Student: The target is the DUF4806 domain-containing protein from Allacma fusca: MEHRPNAIMDVDADDIDFELLPFNNENDLRIFAEKLASDKALRYKTVQRFESFGGRKLSLQVGAILSDLLTDELAKTFSWLGQRGNANFSQLRLQKPIYAAAKRTAKEAGVVTQIQVKEAIENWLRHARDRIEAKKKKR

The starting minibinder is: QPPPPWDILFEFPEVRREMRALLDRGVAEPGSEDARQARALLEYVEREIAAGNGDAITEAESDRFLELMDRLALAAQAQ

The two are predicted to dock like this:
């Protein structure tokens, strides 16, 4: 696997880390998640990006983060633990950077729990097909 | 084989800061097992980070920390 960077036209090389978002296949999502495990700078940048989607409501921030990260067509192939032949979302460990971002957004102690983040992720995954169908019905 | 988990506790100090805030506010009864374990684990984590040994914090310790923080946060939400 070879690559050769061309002349730099971009202002910020950090944006390269997120150029493929949203991921539309499981392999690319998994590679990104694995890279988070070994790349401290990427983990920090990822949490900053996820924080930027923050609002006043945790479920909306989580949904925005996940919609930025993966397509609904990919999301429908996941469940939290990979039940019924689905891919296992929890094994990606993406709930940890999402949780860290939610903590930074909330500021106030005790407002955000890991259980709430997990439940928000589960609900977003569970309704992926509904979101796809809703888009088909819009003019 | 999943990759090793990352060390959220020292890379994102807001996580540790929240645990300290919850314990200082007394959201759990003094002397409760969860509060005692959370304080001990927070002190351990802070000590290792101050000594430059943050990489020694294991995933199991990080997961336990976050579990205890959830319990304290739920107690805070009940107030």
């Amino acid at each position: 696997m070879e690559h050769r960077p061309n002349a730099i036209m971009d202002v910020d090389a950090d944006d390269i880390d997120f150029e493929l978002l949203p991921f539309n296949n499981e392999n690319d999502l998994r590679i990104f998640a694995e890279k988070l495990a070994s790349d401290k700078a990427l983990r920090y940048k990822t949490v900053q990006r996820f924080e930027s989607f923050g609002g006043r409501k945790l479920s909306l921030q989580v949904g925005a983060i996940l919609s930025d990260l993966l397509t609904d067509e990919l999301a429908k192939t996941f469940s939290w633990l990979g039940q019924r032949g689905n891919a296992n979302f929890s094994q990606l460990r993406l709930q940890k950077p999402i949780y860290a971002a939610a903590k930074r957004t909330a500021k106030e102690a005790g407002v955000v729990t890991q259980i709430q983040v997990k439940e928000a992720i589960e609900n977003w995954l569970r309704h992926a097909r509904d979101r796809i169908e809703a888009k088909k019905k819009k003019r | 084989q999943p990759p090793p988990p990352w060390d959220i506790l020292f890379e994102f100090p807001e996580v540790r800061r929240e645990m300290r805030a919850l314990l200082d506010r007394g959201v759990a009864e003094p002397g409760s097992e969860d509060a005692r374990q959370a304080r001990a684990l927070l002190e351990y984590v802070e000590r290792e980070i101050a000594a430059g040994n943050g990489d020694a914090i294991t995933e199991a310790e990080s997961d336990r920390f976050l579990e205890l923080m959830d319990r304290l946060a739920l107690a805070a939400q009940a107030q």

All structures and outcomes here are computed predictions, not laboratory measurements.

The first round is E11Y/L66T. Binder Glu11 touches target Lys40 and forms a salt bridge with Arg43, while binder Leu66 rests on target Tyr99 and Gln114. Is this likely to hurt the interaction?

Tutor: Yes, it is predicted to hurt, so the starting design remains the baseline. The new Tyr11 lies against target Tyr44, and Thr66 keeps the leucine's partners. The lost charge pair or the smaller nonpolar surface at 66 could be responsible.

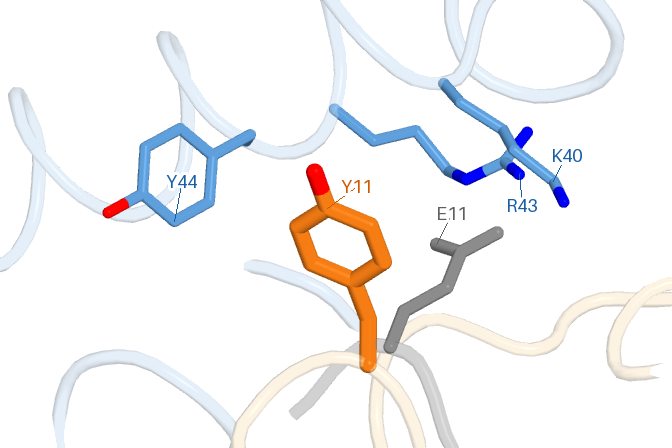
E11Y, with the old side chain gray, the new one orange, and target Lys40, Arg43 and Tyr44 blue. Each close-up shows one of several predicted models, with close polar atoms joined by dashes; the discussion ignores those that don't recur across predictions.

Student: Binder Pro3 touches target Ala37, and binder Met69 touches target Tyr99. Would P3N/M69R make a stronger or weaker binder?

Tutor: Much weaker, in the prediction. The binder shifts and its Asn3 finds no lasting partner. Its Arg69 hydrogen-bonds to target Tyr99 and the Val112 backbone, but sits near target Lys103, which probably repels it.

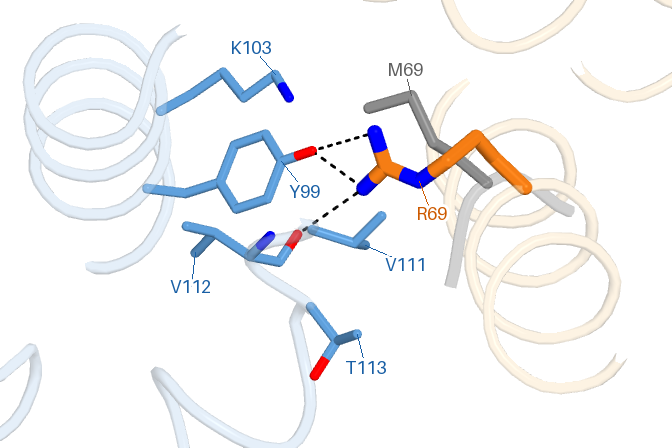
M69R beside target Tyr99, Lys103 and Val112.

Student: L66H/D70Q replaces that same leucine and binder Asp70, which hydrogen-bonds to the target backbone at Gln114 and Ile115. Would binding be worse or better?

Tutor: Far worse, as modelled, with no reliable placement of the binder. Aspartate's short, charged side chain suits exposed backbone NH groups, and glutamine may fit them poorly, though the histidine could also be at fault.

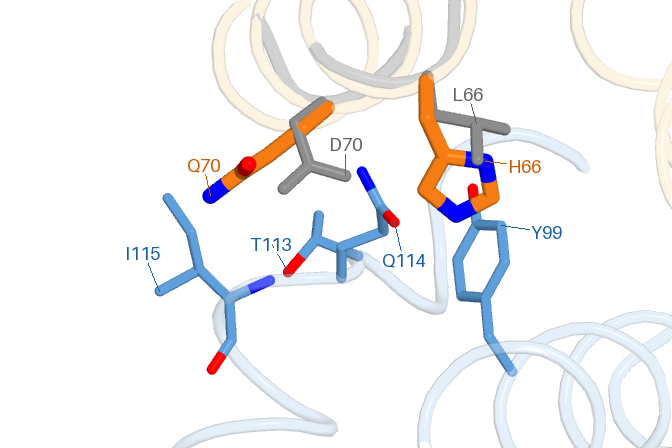
L66H/D70Q overlaid on the earlier pose, with target Tyr99, Gln114 and Ile115.

Student: Binder Ile8 touches target Lys96 and Ala100, binder Glu11 pairs with target Arg43, and binder Val45 has no regular partner. Does I8F/E11M/V45H tend to improve or spoil binding?

Tutor: It spoils predicted binding badly. No dependable pose emerges, so contacts cannot tell us which edit matters.

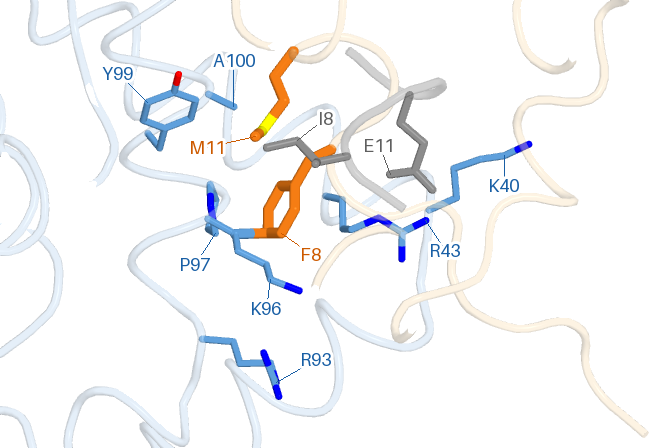
I8F/E11M near target Arg43, Lys96 and Ala100.

Student: Binder Phe12 sits against target Tyr44, Val47 and Ala100, and binder Gln77 hydrogen-bonds to the target backbone at Gly110 and Val111. Does F12M/Q77T tighten or loosen the modelled complex?

Tutor: It loosens the modelled complex greatly. Met12 keeps target Tyr44 and Val47 but trades Ala100 for Arg104, and binder Thr77 holds nothing steadily. That nonpolar patch may prefer a ring, and threonine may be too short to reach the backbone.

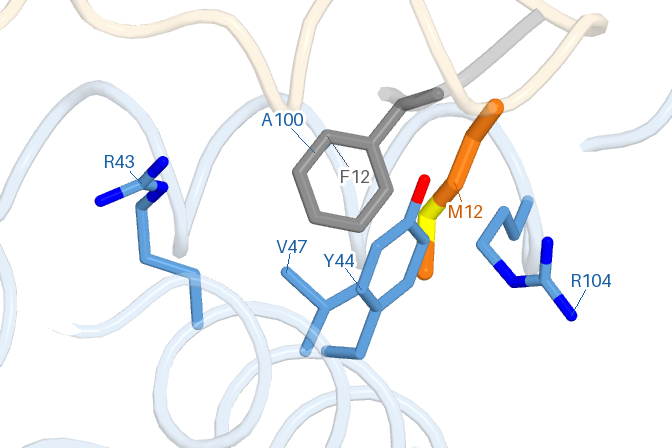
F12M among target Tyr44, Val47, Ala100 and Arg104.

Student: P5A/W6S/Q77A changes the binder's Gln77 again, its unengaged Pro5, and its Trp6, which lies against target Arg43, Lys96 and Pro97. Is that likely to hurt?

Tutor: Yes, the predicted damage is large. Ala5 and Ser6 only graze target Lys96, and binder Ala77 has no stable contact. Losing tryptophan's broad face and glutamine's hydrogen bonds could both contribute.

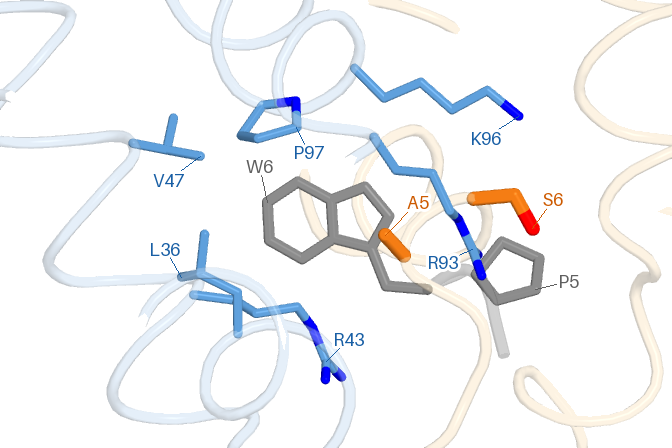
P5A/W6S near target Arg43, Lys96 and Pro97.

Student: Binder Leu22 touches target Ala109, and binder Asp70 holds the target backbone. Would you call L22V/D70L stronger or weaker?

Tutor: Much weaker, by prediction, with no convincing pose. A leucine side chain cannot accept hydrogen bonds as aspartate does, a plausible cause, although shortening residue 22 may also count.

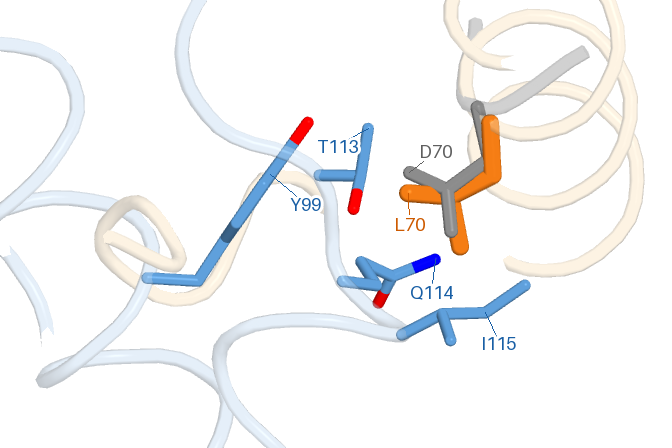
D70L overlaid on the earlier pose, with target Thr113, Gln114 and Ile115.

Student: Hypothetically, would E11M/Q77A be worse or better? It replaces the binder's partners for target Arg43 and for the Gly110 and Val111 backbone.

Tutor: Far worse, as computed. Met11 lies along target Lys40, Arg43 and Tyr44, but the binder shifts, its Ala77 is unengaged, and its Trp6 loses its former contacts. Those losses may outweigh the methionine's packing.

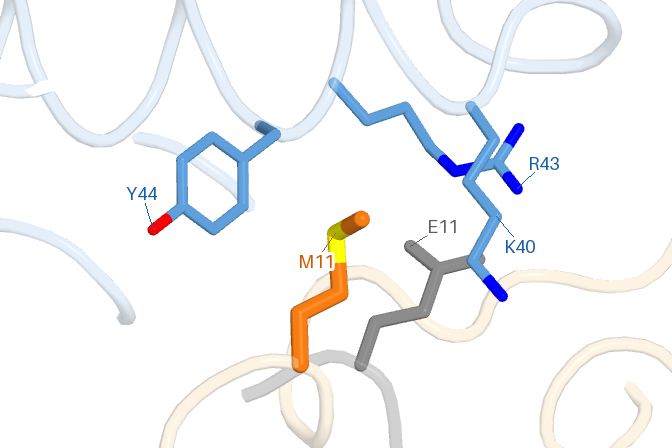
E11M beside target Lys40, Arg43 and Tyr44.

Student: E14L/D70P changes binder Glu14, which pairs with target Arg104, and the backbone-binding Asp70. Does it improve or spoil binding?

Tutor: It is expected to spoil it severely, and the binder's position becomes uncertain. Leucine cannot form a salt bridge, and proline probably disrupts the binder's third helix as well as removing the carboxylate.

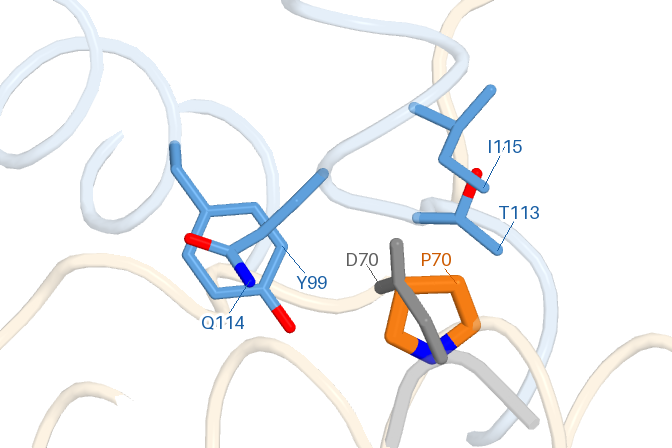
D70P overlaid on the earlier pose, with target Thr113, Gln114 and Ile115.

Student: P5S/W6G returns to the binder's free Pro5 and to its Trp6, on target Arg43, Lys96 and Pro97. Does the complex tighten or loosen?

Tutor: It loosens in the model. Ser5 reaches target Ala37, but binder Gly6 makes no lasting contact. With no side chain, glycine presumably leaves the tryptophan's site unfilled.

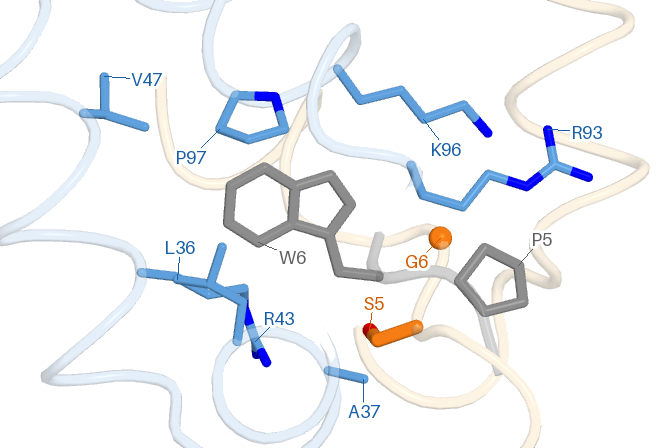
P5S/W6G near target Ala37, Arg43, Lys96 and Pro97.

Student: Neither Phe10 nor Val15 of the binder touches the target consistently. Is F10D/V15Y likely to hurt?

Tutor: No, it is predicted to help greatly, and it becomes the baseline. Asp10 forms a salt bridge with target Arg43, and Tyr15 rests on target Tyr99. Binder Asp7 now pairs with target Lys96, while binder Glu11 moves to target Ala100 and Arg104. An acid facing a basic surface and a ring long enough to reach another ring probably put idle positions to use, though their shares cannot be separated.

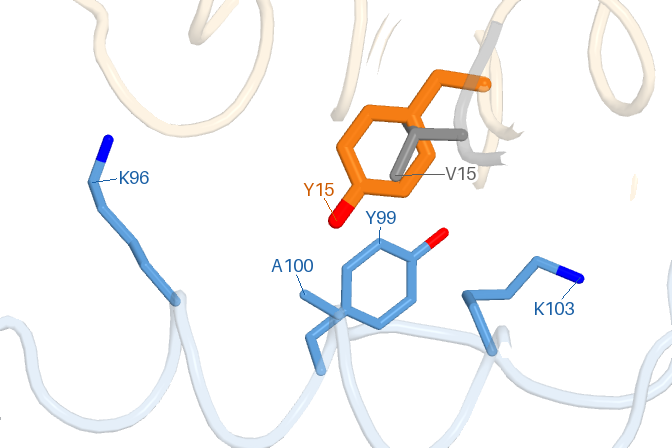
V15Y beside target Tyr99, Ala100 and Lys103.

Student: D10M/E18R replaces that new aspartate and binder Glu18, which pairs with target Lys103 and touches Ala109. Is it stronger or weaker than the new baseline?

Tutor: Much weaker in the prediction, which settles on no clear pose. Two acids facing basic residues are gone, and arginine probably repels target Lys103.

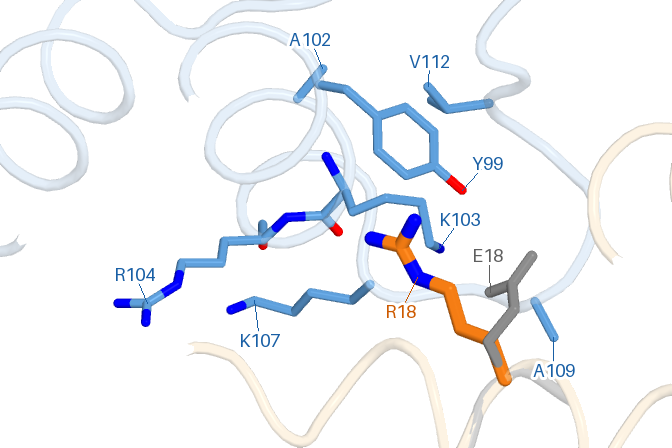
E18R overlaid on the earlier pose, with target Lys103, Lys107 and Ala109.

Student: Binder Asp7 and Asp10 pair with target Lys96 and Arg43, respectively. Would D7G/D10N make binding worse or better?

Tutor: Worse, as modelled. Gly7 merely brushes target Arg43, and binder Asn10 has no steady partner. Binder Glu11 returns to target Arg43, apparently without making up for the lost charges or glycine's added flexibility.

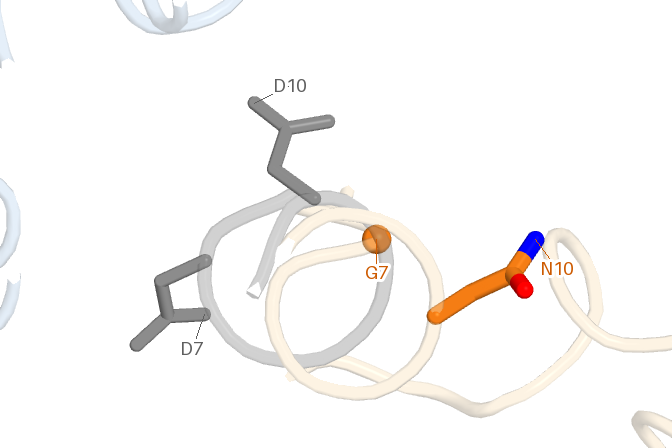
D7G/D10N with the old binder overlaid on the new pose and no target residue close enough to draw.

Student: Binder Pro5 and Gln37 lack regular contacts, and binder Glu67 just grazes target Gln114. Does P5S/Q37E/E67Q improve or spoil binding?

Tutor: It spoils predicted binding badly. Ser5 and Gln67 only skim target Ala37 and Gln114, and binder Glu37 stays unengaged. The binder's Asp7 and Asp10 lose their salt bridges, but contacts at the edited sites do not explain why.

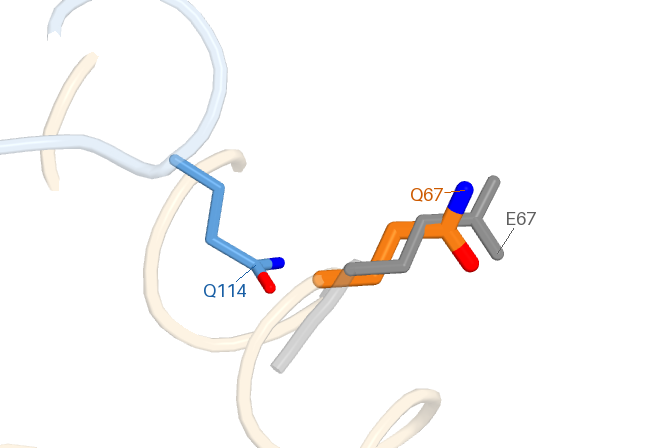
E67Q beside target Gln114.

Student: Binder Tyr15, Glu18 and Asp70 engage target Tyr99, Lys103 and the backbone around Gln114, respectively. Does Y15L/E18A/D70E tighten or loosen the complex?

Tutor: The computed complex is far looser, and the pose moves. Leu15 meets target Lys103, Ala18 hardly reaches target Glu108, and Glu70 touches target Thr113 without the backbone hydrogen bonds. Length may matter as well as charge at 70, though the other edits cloud that inference.

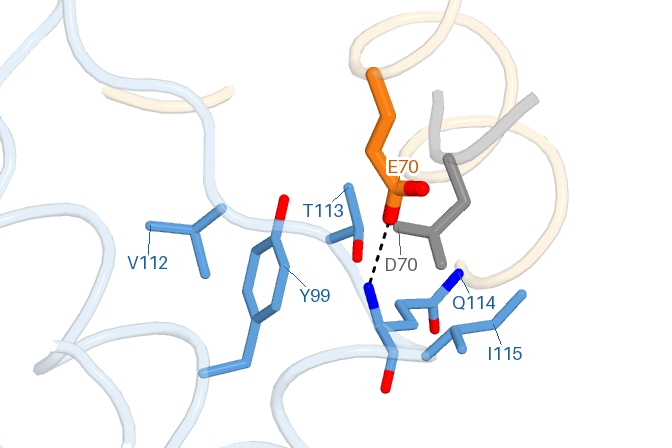
D70E near target Thr113, Gln114 and Ile115.

Student: Binder Pro3 grazes target Arg93, while binder Asp7 and Glu11 pair with target Lys96 and Arg104. Is P3L/D7I/E11M likely to hurt?

Tutor: No, predicted binding improves, and this becomes the baseline. In a shifted pose, Leu3 nestles among target Arg30, Ala33, Glu34 and Leu92, with a backbone hydrogen bond to Arg93. Met11 lies on target Arg43 and Tyr44, while Ile7 scarcely touches that arginine. The added packing plausibly outweighs the lost salt bridges. E11M also appears in two losing rounds, so its value may depend on its company.

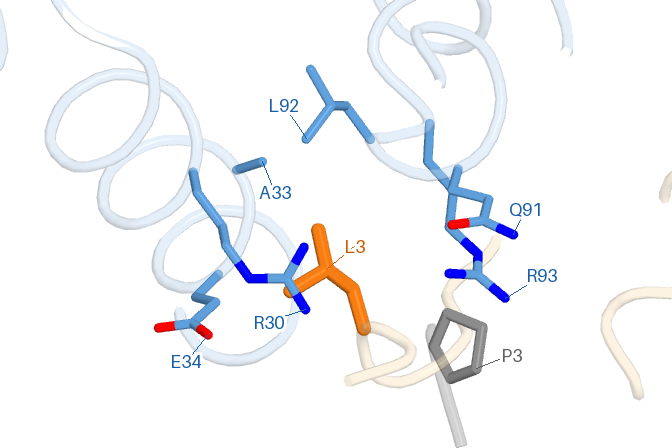
P3L with the old binder overlaid on the new pose, near target Arg30, Ala33, Glu34 and Leu92.

Student: Binder Trp6 now touches target Leu36, Ala37, Arg43, Lys96 and Pro97, and binder Phe12 touches target Tyr44, Val47, Ala100 and Arg104. Would W6F/F12T be stronger or weaker?

Tutor: Much weaker, by prediction, with no trustworthy pose. Shrinking both aromatic residues probably removes too much buried surface.

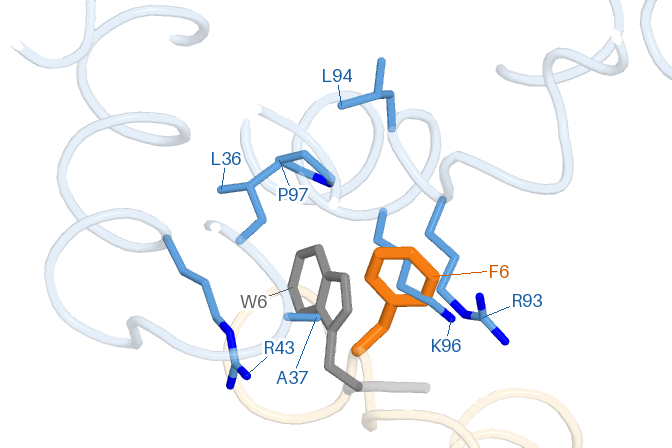
W6F overlaid on the earlier pose, with target Leu36, Arg43, Lys96 and Pro97.

Student: Binder Pro4 rests on target Ala37, and binder Leu74 on target Val111 and Thr113. Would P4V/L74Q be worse or better?

Tutor: Far worse in the model, which cannot place the binder reliably. Proline may stiffen the binder's loop usefully, and polar glutamine may suit target Val111 less than leucine does.

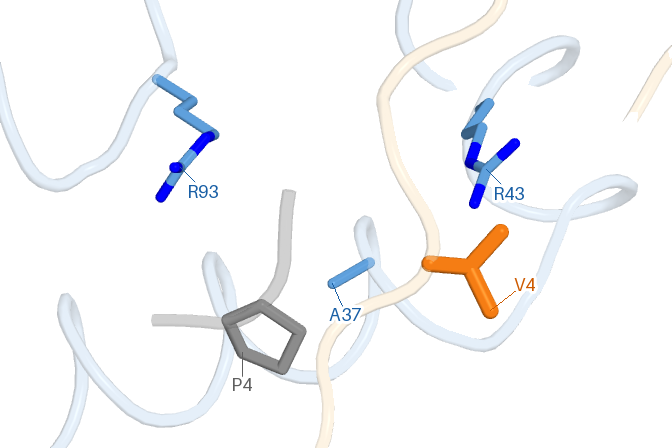
P4V overlaid on the earlier pose, with target Ala37, Arg43 and Arg93.

Student: Which design is best overall?

Tutor: The one carrying F10D/V15Y and P3L/D7I/E11M, predicted to bind far better than the start: QPLPPWIILDMFPEYRREMRALLDRGVAEPGSEDARQARALLEYVEREIAAGNGDAITEAESDRFLELMDRLALAAQAQ

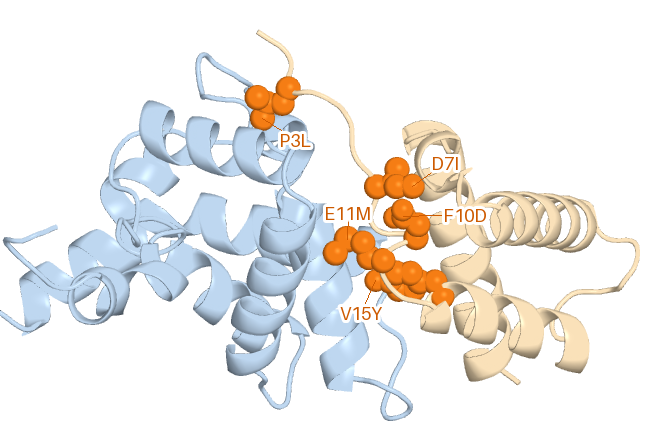
The final complex, with the target pale blue, the binder pale orange, and side chains that differ from the start as orange spheres.

Student: What does this target want from a binder?

Tutor: The predictions favor large nonpolar side chains in the binder's opening loop: Leu3 by target Ala33 and Leu92, Trp6 by target Leu36 and Pro97, and Met11 and Phe12 around target Tyr44. From the helices, binder Tyr15 and Leu66 cover target Tyr99, while binder Leu74 and Gln77 meet target Val111.

They also favor acids facing the target's basic residues: binder Asp10, Glu14, Glu18, Glu59 and Asp63 end up paired with target Lys40, Arg104, Lys103, Arg93 and Lys96, respectively. Binder position 70 seems to need aspartate, which hydrogen-bonds to target Tyr99 and the Gln114 backbone; every variant replacing it fares far worse.

Because the edits come in groups, each preference is an inference. Still, the predictions argue against placing positive charge near target Lys103, shrinking the binder's aromatic residues at 6 and 12, or giving up salt bridges without substantial new packing.